# A nanobody against a Frankiaceae carrier domain-containing protein

Target, a carrier domain-containing protein from Frankiaceae: MSQQVEDIEIFIIDIVSQRLEVPVEEIPSDAAIGSFGIDSFGAVEIAVALKNTYDVLFVAGEIGVDFTIADIAELAVEKLAQPVDVGA

Starting nanobody, numbered sequentially like the target: EVQLVESGGGLVQPGGSLRLSCAASGRTASIKRMAWFRQAPGQEREFVAGIRIVLGRTLYADSVRGRFTNSRDNSKNTLYLQMNSLRAEDTAVYYCAAVERLSAGGLDLPSRFDYWGQGTLVTVSS

Here is the predicted structure of the unmutated complex.
Amino acid sequence: MSQQVEDIEIFIIDIVSQRLEVPVEEIPSDAAIGSFGIDSFGAVEIAVALKNTYDVLFVAGEIGVDFTIADIAELAVEKLAQPVDVGA
Amino acid sequence: EVQLVESGGGLVQPGGSLRLSCAASGRTASIKRMAWFRQAPGQEREFVAGIRIVLGRTLYADSVRGRFTNSRDNSKNTLYLQMNSLRAEDTAVYYCAAVERLSAGGLDLPSRFDYWGQGTLVTVSS
């Protein structure tokens, strides 16, 4: 449980690090992704990557540029914990 | 309905330590984020530290990083703030805040929180 939580946030940070070409250490997990250069296309990329790797499903537009990386990780982890949508 | 009660405030000398507690009651299982804010006389509430419960992740204001430690005891629904190396500028009423809904915008603004305690006074003075 807590290992998977750490894995998800690290996964998102890695995507952002690669997209922005900055070290993972410089990526703020508690600033809006739009404030450091992620546009709505990048937000979609993150959602798609989470679906492909963790089978977490986001509604269209659910993740926006006003979300922080930590906000996205919270939502992903909560969706994984939902018994109706995740065959736990 | 979530109720928050802070405790542990008091008078302490510069360089000293205090541990604040925020006991949550009511629908505590639905709480997703908790935070400490503080308010000095004549000032607006200032973010101190917050926790994203689902992630177990704590965020700190730059002014307290390295001196304060935020932690949560899940079995007691209690948020703690260990305050070390206290300075006169840390003097304030400290408030605990909580929210049940995940939304954009992080932890660092009072508008992100729906439930508030009554506050506990911390005075750092020689």
């Amino acid at each position: 449980m807590s290992q998977q939580v750490e894995d998800i946030e690290i996964f998102i940070i890695d995507i952002v690090s690669q997209r922005l070409e900055v070290p993972v250490e410089e990526i703020p997990s508690d600033a809006a992704i739009g404030s450091f250069g992620i546009d709505s296309f990048g937000a979609v990329e993150i959602a798609v990557a989470l679906k492909n790797t963790y089978d977490v499903l986001f509604v269209a537009g659910e993740i926006g540029v006003d979300f922080t990386i930590a906000d996205i990780a919270e939502l992903a982890v909560e969706k994984l914990a939902q018994p109706v949508d995740v065959g736990a | 309905e979530v109720q928050l009660v802070e405790s542990g405030g008091g008078l302490v000398q510069p360089g000293g330590s205090l541990r604040l507690s925020c006991a949550a009651s009511g629908r505590t299982a639905s709480i997703k984020r908790m935070a400490w804010f503080r308010q000095a006389p004549g000032q607006e509430r200032e973010f101190v530290a917050g926790i994203r419960i689902v992630l177990g992740r704590t965020l700190y204001a730059d002014s307290v990083r390295g001196r304060f430690t935020n932690s949560r005891d899940n079995s007691k629904n209690t948020l703690y703030l260990q305050m070390n190396s206290l300075r006169a500028e840390d003097t304030a009423v400290y408030y605990c805040a909580a929210v049940e809904r995940l939304s954009a915008g992080g932890l660092d603004l009072p508008s992100r929180f729906d439930y508030w305690g009554q506050g506990t006074l911390v005075t750092v003075s020689s």

None of these binders has been made or tested, so every structure and binding effect is a computed prediction.

## CDR1, CDR2 and the target's acidic residues

The first step is Lys32Ala/Gly106Trp. The binder's Lys32, in CDR1, packs against the target's Glu78 and forms a salt bridge with it, while Gly106, in CDR3, grazes the target's Thr68 and Asp71. As a result of these substitutions, much of the predicted affinity is lost, and the starting sequence remains the working design. The variant has no reliable pose. Either the missing charge or the bulky ring could be responsible.

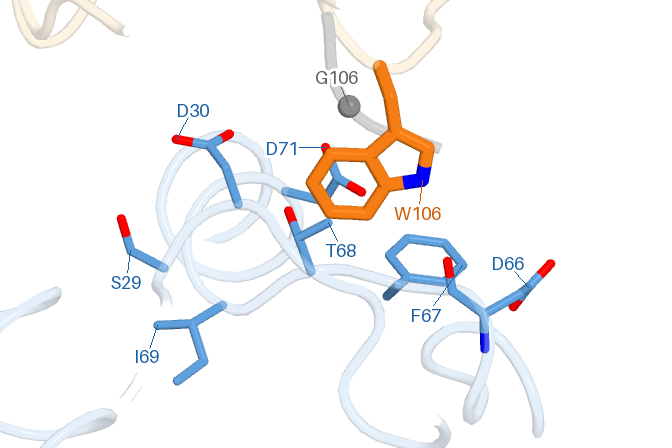
Gly106Trp overlaid on the earlier pose near the target's Thr68 and Asp71, with the old residue gray, the new orange and the target's residues blue. Dashes in these pictures mark polar contacts in a single prediction; the discussion ignores those that don't recur across predictions.

Arg52Asn changes a CDR2 residue that forms salt bridges with the target's Asp30, Asp71 and Glu74 and packs against Ala70, Asp71 and Glu74. The variant is predicted to associate far less readily than the working design, and its placement is uncertain. Asparagine is short and neutral, so it probably cannot serve this cluster of carboxylates.

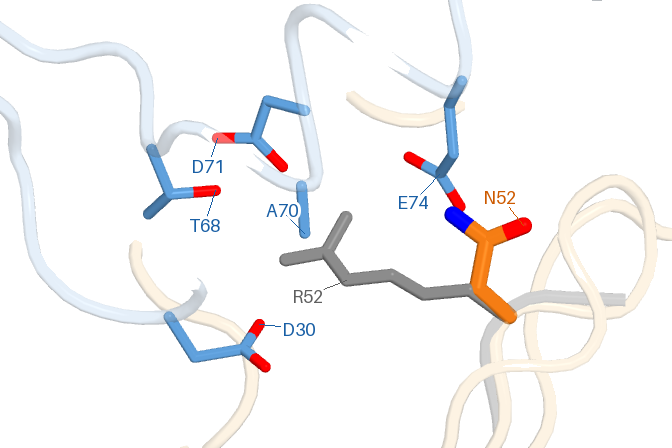
Arg52Asn overlaid on the earlier pose, with the target's Asp30, Asp71 and Glu74.

Leu59Arg/Gly106Asn pairs two lightly engaged positions: Leu59, in CDR2, brushes the target's Asp30, and Gly106 sits beside its Thr68 and Asp71. Against the target, this variant performs far worse in prediction than the working design. No dependable pose emerges. Arginine near an aspartate looks attractive, but any benefit may be outweighed by giving up glycine's small size and backbone freedom.

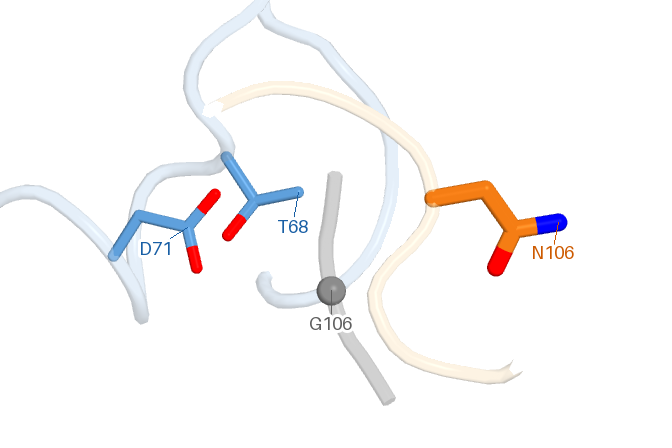
Gly106Asn overlaid on the earlier pose, beside the target's Thr68 and Asp71.

Arg52Lys keeps a positive charge at the position that bridges the target's Asp30, Asp71 and Glu74. With the working design as the baseline, it sharply lowers predicted affinity and leaves the pose unresolved. Charge alone is evidently insufficient. Arginine's broad guanidinium group can donate hydrogen bonds to several carboxylates at once, which lysine's shorter reach and single amine probably cannot match.

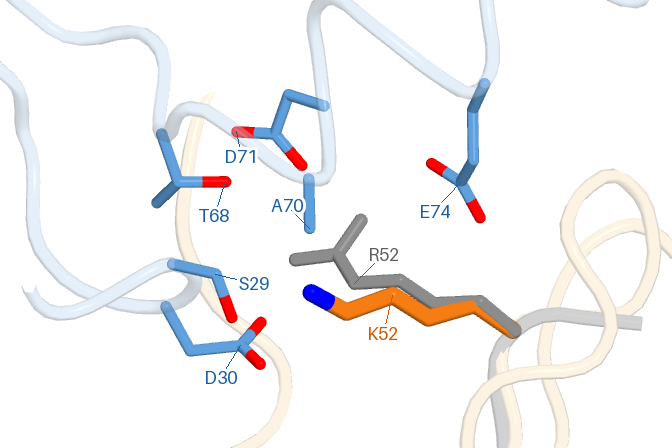
Arg52Lys overlaid on the earlier pose, among the target's Asp30, Asp71 and Glu74.

Arg52Ile/Val54Ile replaces the same bridging arginine along with Val54, a CDR2 residue resting on the target's Val77. Predicted affinity falls steeply, and the complex cannot be modelled with confidence. Losing the salt bridges could be explanation enough, given the single substitutions at 52, so we learn little about isoleucine at 54.

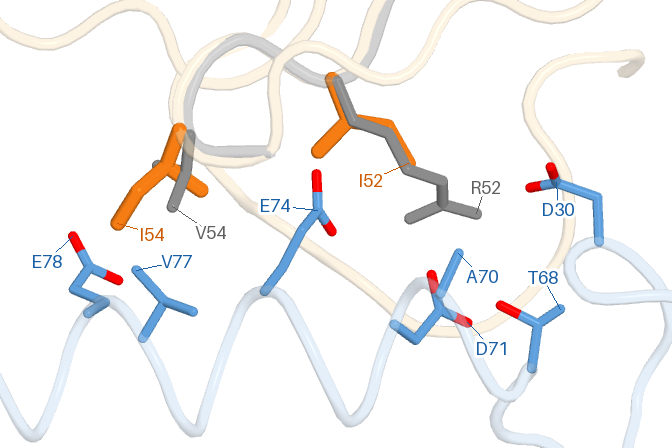
Arg52Ile/Val54Ile overlaid on the earlier pose, with the target's Asp71, Glu74 and Val77.

## The helical face of the target

Lys32Ile/Leu102Phe alters both binder residues that pack on the target's Glu78. Lys32 also pairs with its charge, and Leu102, in CDR3, extends over the target's Glu74 and Leu75. The variant is expected to associate less readily than the working design, though the drop is smaller than in the preceding steps. Its contacts are uncertain. Both new side chains can offer hydrophobic packing, but neither can replace a salt bridge.

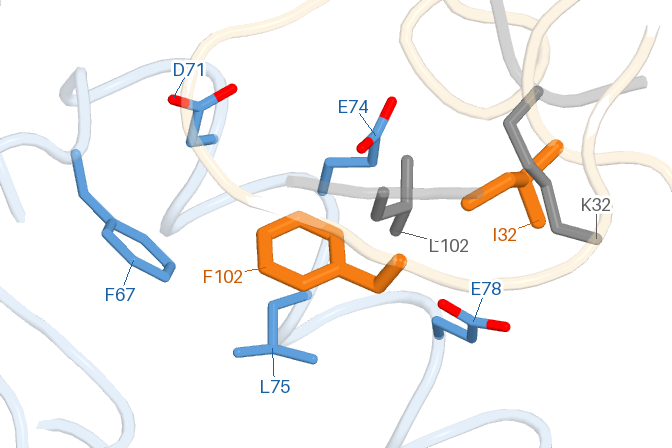
Lys32Ile/Leu102Phe with the target's Glu74, Leu75 and Glu78.

Leu55Phe/Leu102Glu exchanges two leucines. Leu55, in CDR2, lies against the target's Val5, Ala73 and Glu74, and Leu102 against its Glu74, Leu75 and Glu78. The modelled variant performs far worse than the working design and finds no convincing pose. A glutamate between two target glutamates should be repelled, and phenylalanine may also fit poorly at 55.

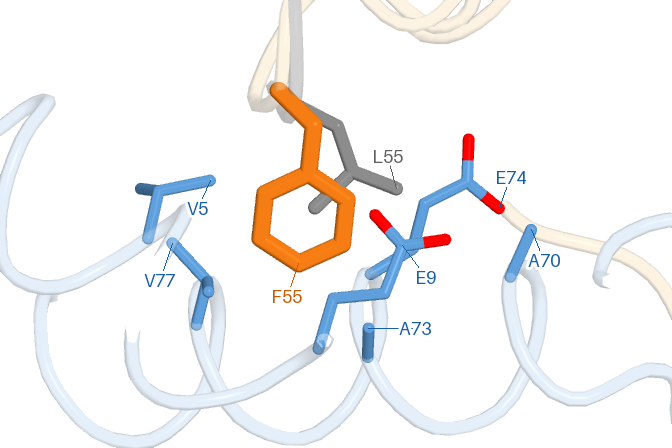
Leu55Phe overlaid on the earlier pose, near the target's Val5, Ala73 and Glu74.

Val54Lys introduces a charge where the binder packs on the target's Val77. Relative to the working design, it greatly lowers predicted affinity, with no trustworthy pose. Although the target's Glu74 and Glu78 are nearby, this position seems to need nonpolar packing. An acidic target does not reward positive charge everywhere.

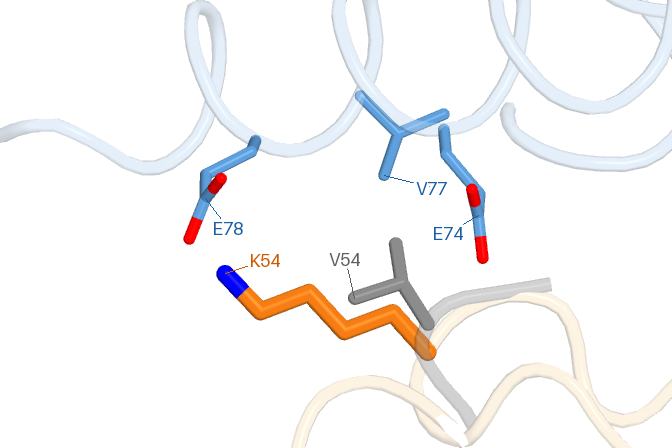
Val54Lys overlaid on the earlier pose, near the target's Glu74, Val77 and Glu78.

Arg57Lys changes the CDR2 residue that forms a salt bridge with the target's Glu9. As a result, predicted affinity is gained, and this variant becomes the working design. Lysine keeps the bridge and adds a hydrogen bond to the target's Ser29. Elsewhere, the binder's Val54 now packs on the target's Glu74, and its Gly105 makes a backbone-to-backbone hydrogen bond with the target's Asp66.

The shorter side chain may let the whole nanobody settle closer. Compare position 52, where the same exchange is costly: arginine there serves several carboxylates, whereas here a single acidic partner seems satisfied by lysine.

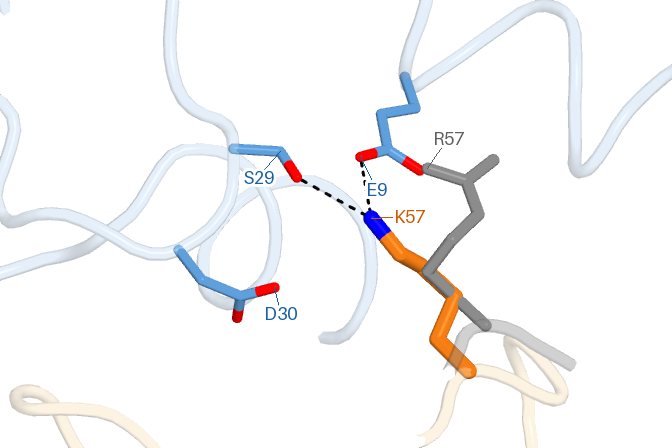
Arg57Lys with the target's Glu9, Ser29 and Asp30.

## CDR3 and its neighbors at the interface

Ala104Asn/Gly105Tyr changes adjacent CDR3 residues. Ala104 packs on the target's Asp66 and Phe67, and the Gly105 backbone hydrogen-bonds to its Asp66 and Asp71. The variant is predicted to associate far less readily than the working design and cannot be placed reliably. Backbone bonds require a close approach, which larger side chains probably obstruct.

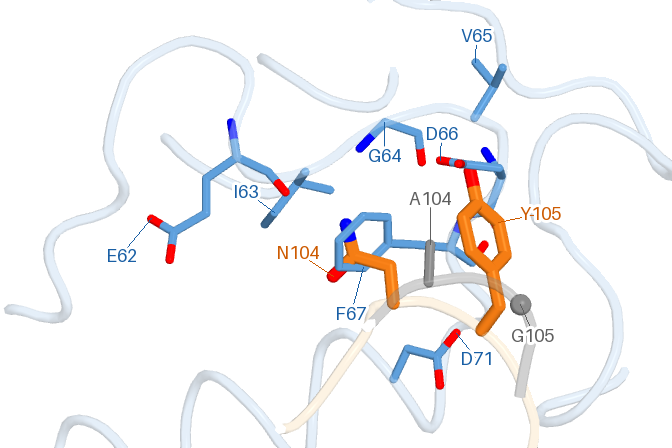
Ala104Asn/Gly105Tyr overlaid on the earlier pose, with the target's Asp66, Phe67 and Asp71.

Val54Leu/Ser103Thr enlarges Val54, now against the target's Glu74 and Val77, and CDR3's Ser103, which just reaches the target's Asp71. This variant performs better in prediction than the working design, and both substitutions are carried forward. Leu54 packs on the target's Glu74 and Glu78 in place of Glu74 and Val77, while Thr103 still only grazes Asp71. Leucine may benefit from reaching the nonpolar stem of Glu78, but threonine could also steady the loop, and the two effects cannot be separated.

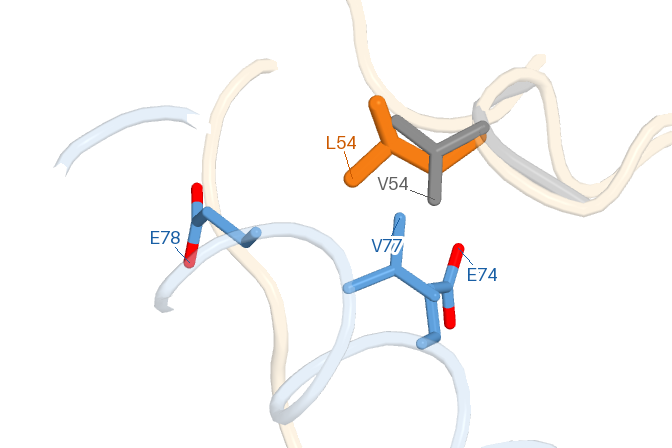
Val54Leu with the target's Glu74, Val77 and Glu78.

Glu100Thr/Ala104Gly changes CDR3's Glu100, which has no consistent target contact, and Ala104, which rests on the target's Asp66 and Phe67. With the working design as the baseline, the pair raises predicted affinity, and both are kept. Thr100 likewise makes no lasting contact, and Gly104 only skims the target's Asp66, Phe67 and Asp71. The binder's Lys32 stops packing on the target's Glu78 but retains the salt bridge.

These contacts do not explain the gain. Removing a negative charge may ease repulsion from the acidic target, or glycine may relax the loop.

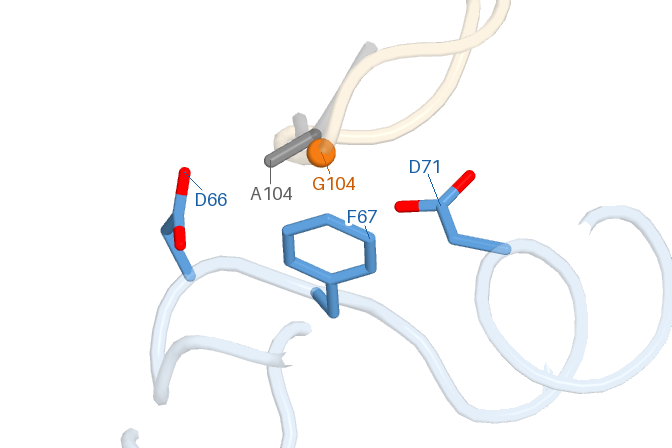
Ala104Gly with the target's Asp66, Phe67 and Asp71.

Leu54Trp/Gly106Arg replaces Leu54, now packed on the target's Glu78, and Gly106, whose backbone now hydrogen-bonds to the target's Asp71. Much of the predicted affinity is lost, along with any clear pose. Tryptophan may be too large for a site that accepts valine and leucine, and arginine may crowd the backbone bond despite its complementary charge.

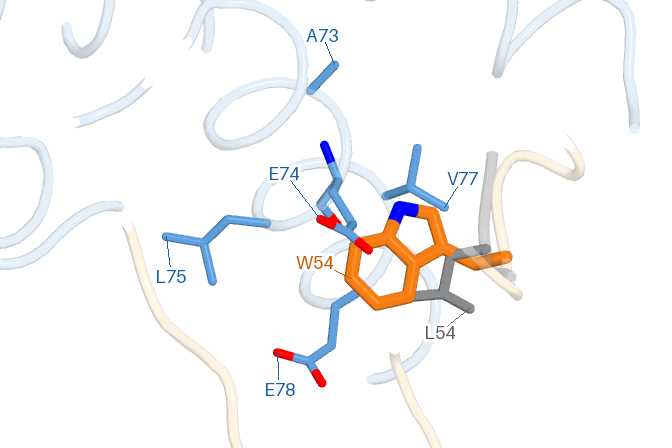
Leu54Trp overlaid on the earlier pose, near the target's Glu74, Val77 and Glu78.

## Around the target's Asp71 and Glu74

Arg33Lys/Leu55Pro changes two well-connected residues. Arg33, in CDR1, forms salt bridges with the target's Asp71 and Glu74 and packs on the latter. Leu55 now covers the target's Val5, Ala70, Ala73, Glu74 and Val77. The variant is expected to associate much less readily than the working design, and its orientation is uncertain. Lysine may not span both carboxylates, while proline offers less packing surface and could distort CDR2.

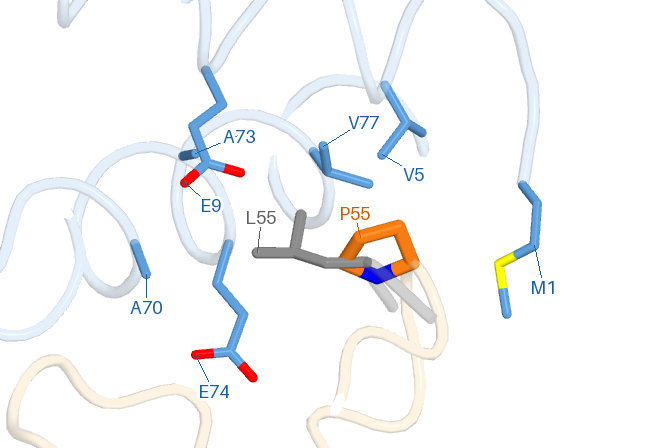
Leu55Pro overlaid on the earlier pose, with the target's Val5, Ala70, Ala73 and Val77.

Gly104Asp/Gly105Arg puts charges into CDR3, where Gly104 lightly meets the target's Asp66, Phe67 and Asp71, and Gly105 bonds through its backbone to Asp66 and Asp71. The modelled variant performs far worse than the working design, without a credible pose. Aspartate would face like charges, and arginine, like tyrosine before it, may leave too little room for the backbone to approach.

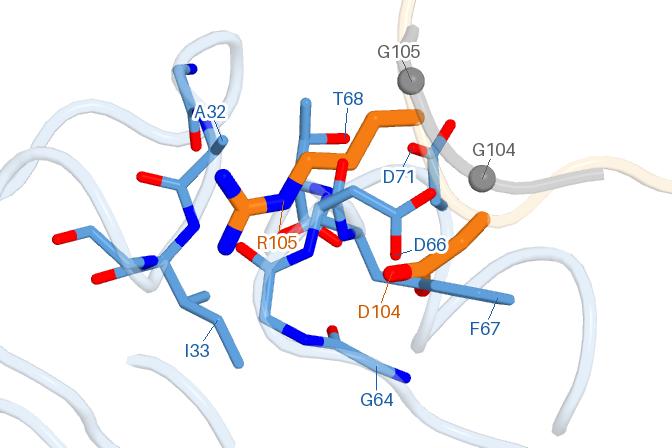
Gly104Asp/Gly105Arg overlaid on the earlier pose, with the target's Asp66, Phe67 and Asp71.

Arg33Tyr puts an aromatic ring in place of the arginine bridging the target's Asp71 and Glu74. Relative to the working design, it sharply lowers predicted affinity and leaves the binding geometry in doubt. Tyrosine can donate a hydrogen bond but cannot offset two negative charges. Because this substitution comes alone, it directly supports the importance of Arg33.

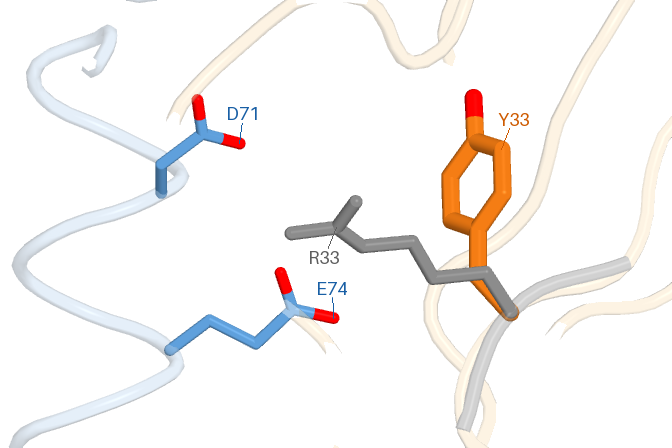
Arg33Tyr overlaid on the earlier pose, beside the target's Asp71 and Glu74.

Arg52Leu/Gly106Ala revisits Arg52, which now hydrogen-bonds to the target's Thr68, bridges Asp71 and Glu74, and packs against both and Ala70. Gly106 supplies its backbone bond to the target's Asp71. Predicted affinity drops heavily, and no firm pose results. Leucine can make none of arginine's polar side-chain interactions, which probably suffices to explain the loss, so the effect of alanine's added methyl remains unknown.

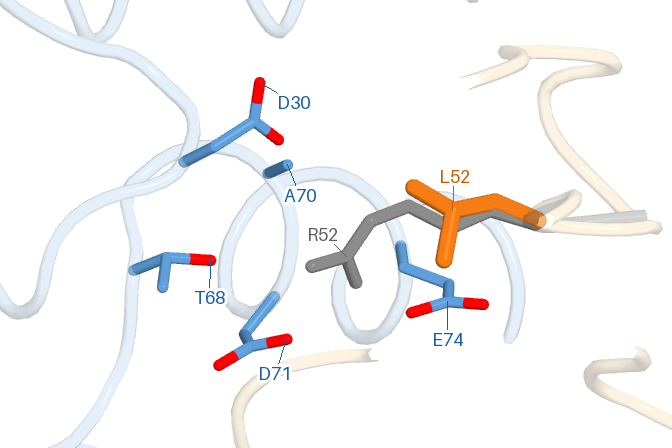
Arg52Leu overlaid on the earlier pose, with the target's Thr68, Asp71 and Glu74.

Leu59Tyr/Gly104Asp changes Leu59, now packed on the target's Asp30, and Gly104, at the edge of its Asp66, Phe67 and Asp71. The variant is predicted to associate far less readily than the working design, and its contacts cannot be assigned. Both variants with Asp104 fare poorly, consistent with repulsion by the target's aspartates, though tyrosine may contribute here.

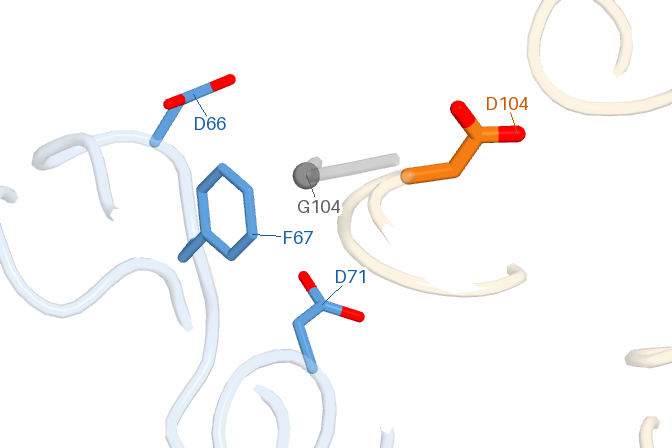
Gly104Asp overlaid on the earlier pose, near the target's Asp66, Phe67 and Asp71.

## The interface as a whole

The best design carries Val54Leu/Arg57Lys/Glu100Thr/Ser103Thr/Ala104Gly. It is predicted to bind far better than the starting nanobody, with moderate confidence in the modelled interface.

Final sequence: EVQLVESGGGLVQPGGSLRLSCAASGRTASIKRMAWFRQAPGQEREFVAGIRILLGKTLYADSVRGRFTNSRDNSKNTLYLQMNSLRAEDTAVYYCAAVTRLTGGGLDLPSRFDYWGQGTLVTVSS

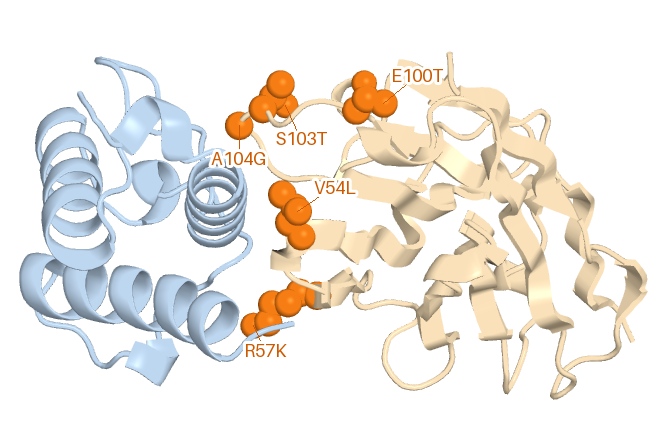
The final complex, with the target pale blue, the binder pale orange and side chains that differ from the start as orange spheres.

The predictions favor positive charges in specific places. Arginines at binder positions 33 and 52 share the target's Asp71 and Glu74, and even lysine is a poor replacement at 52. Lysine is preferred at 57, opposite the target's Glu9, and Lys32 pairs with its Glu78.

Around these charges, the predictions favor medium-sized aliphatic side chains: leucines at 54, 55 and 102 against the target's helical face, and at 59 against its Asp30. In CDR3 they favor glycines at 104 to 106, with the backbone of 105 and 106 bonding to the target's Asp71, and 105 also to its Asp66. Threonines at 100 and 103 accompany gains, though neither is assessed alone.

The predictions argue against replacing Arg33 or Arg52 and against lysine at 54. Less directly, since the evidence comes from paired substitutions, they discourage acidic residues at 102 or 104, aromatic rings in place of the leucines, and bulk within the glycine run.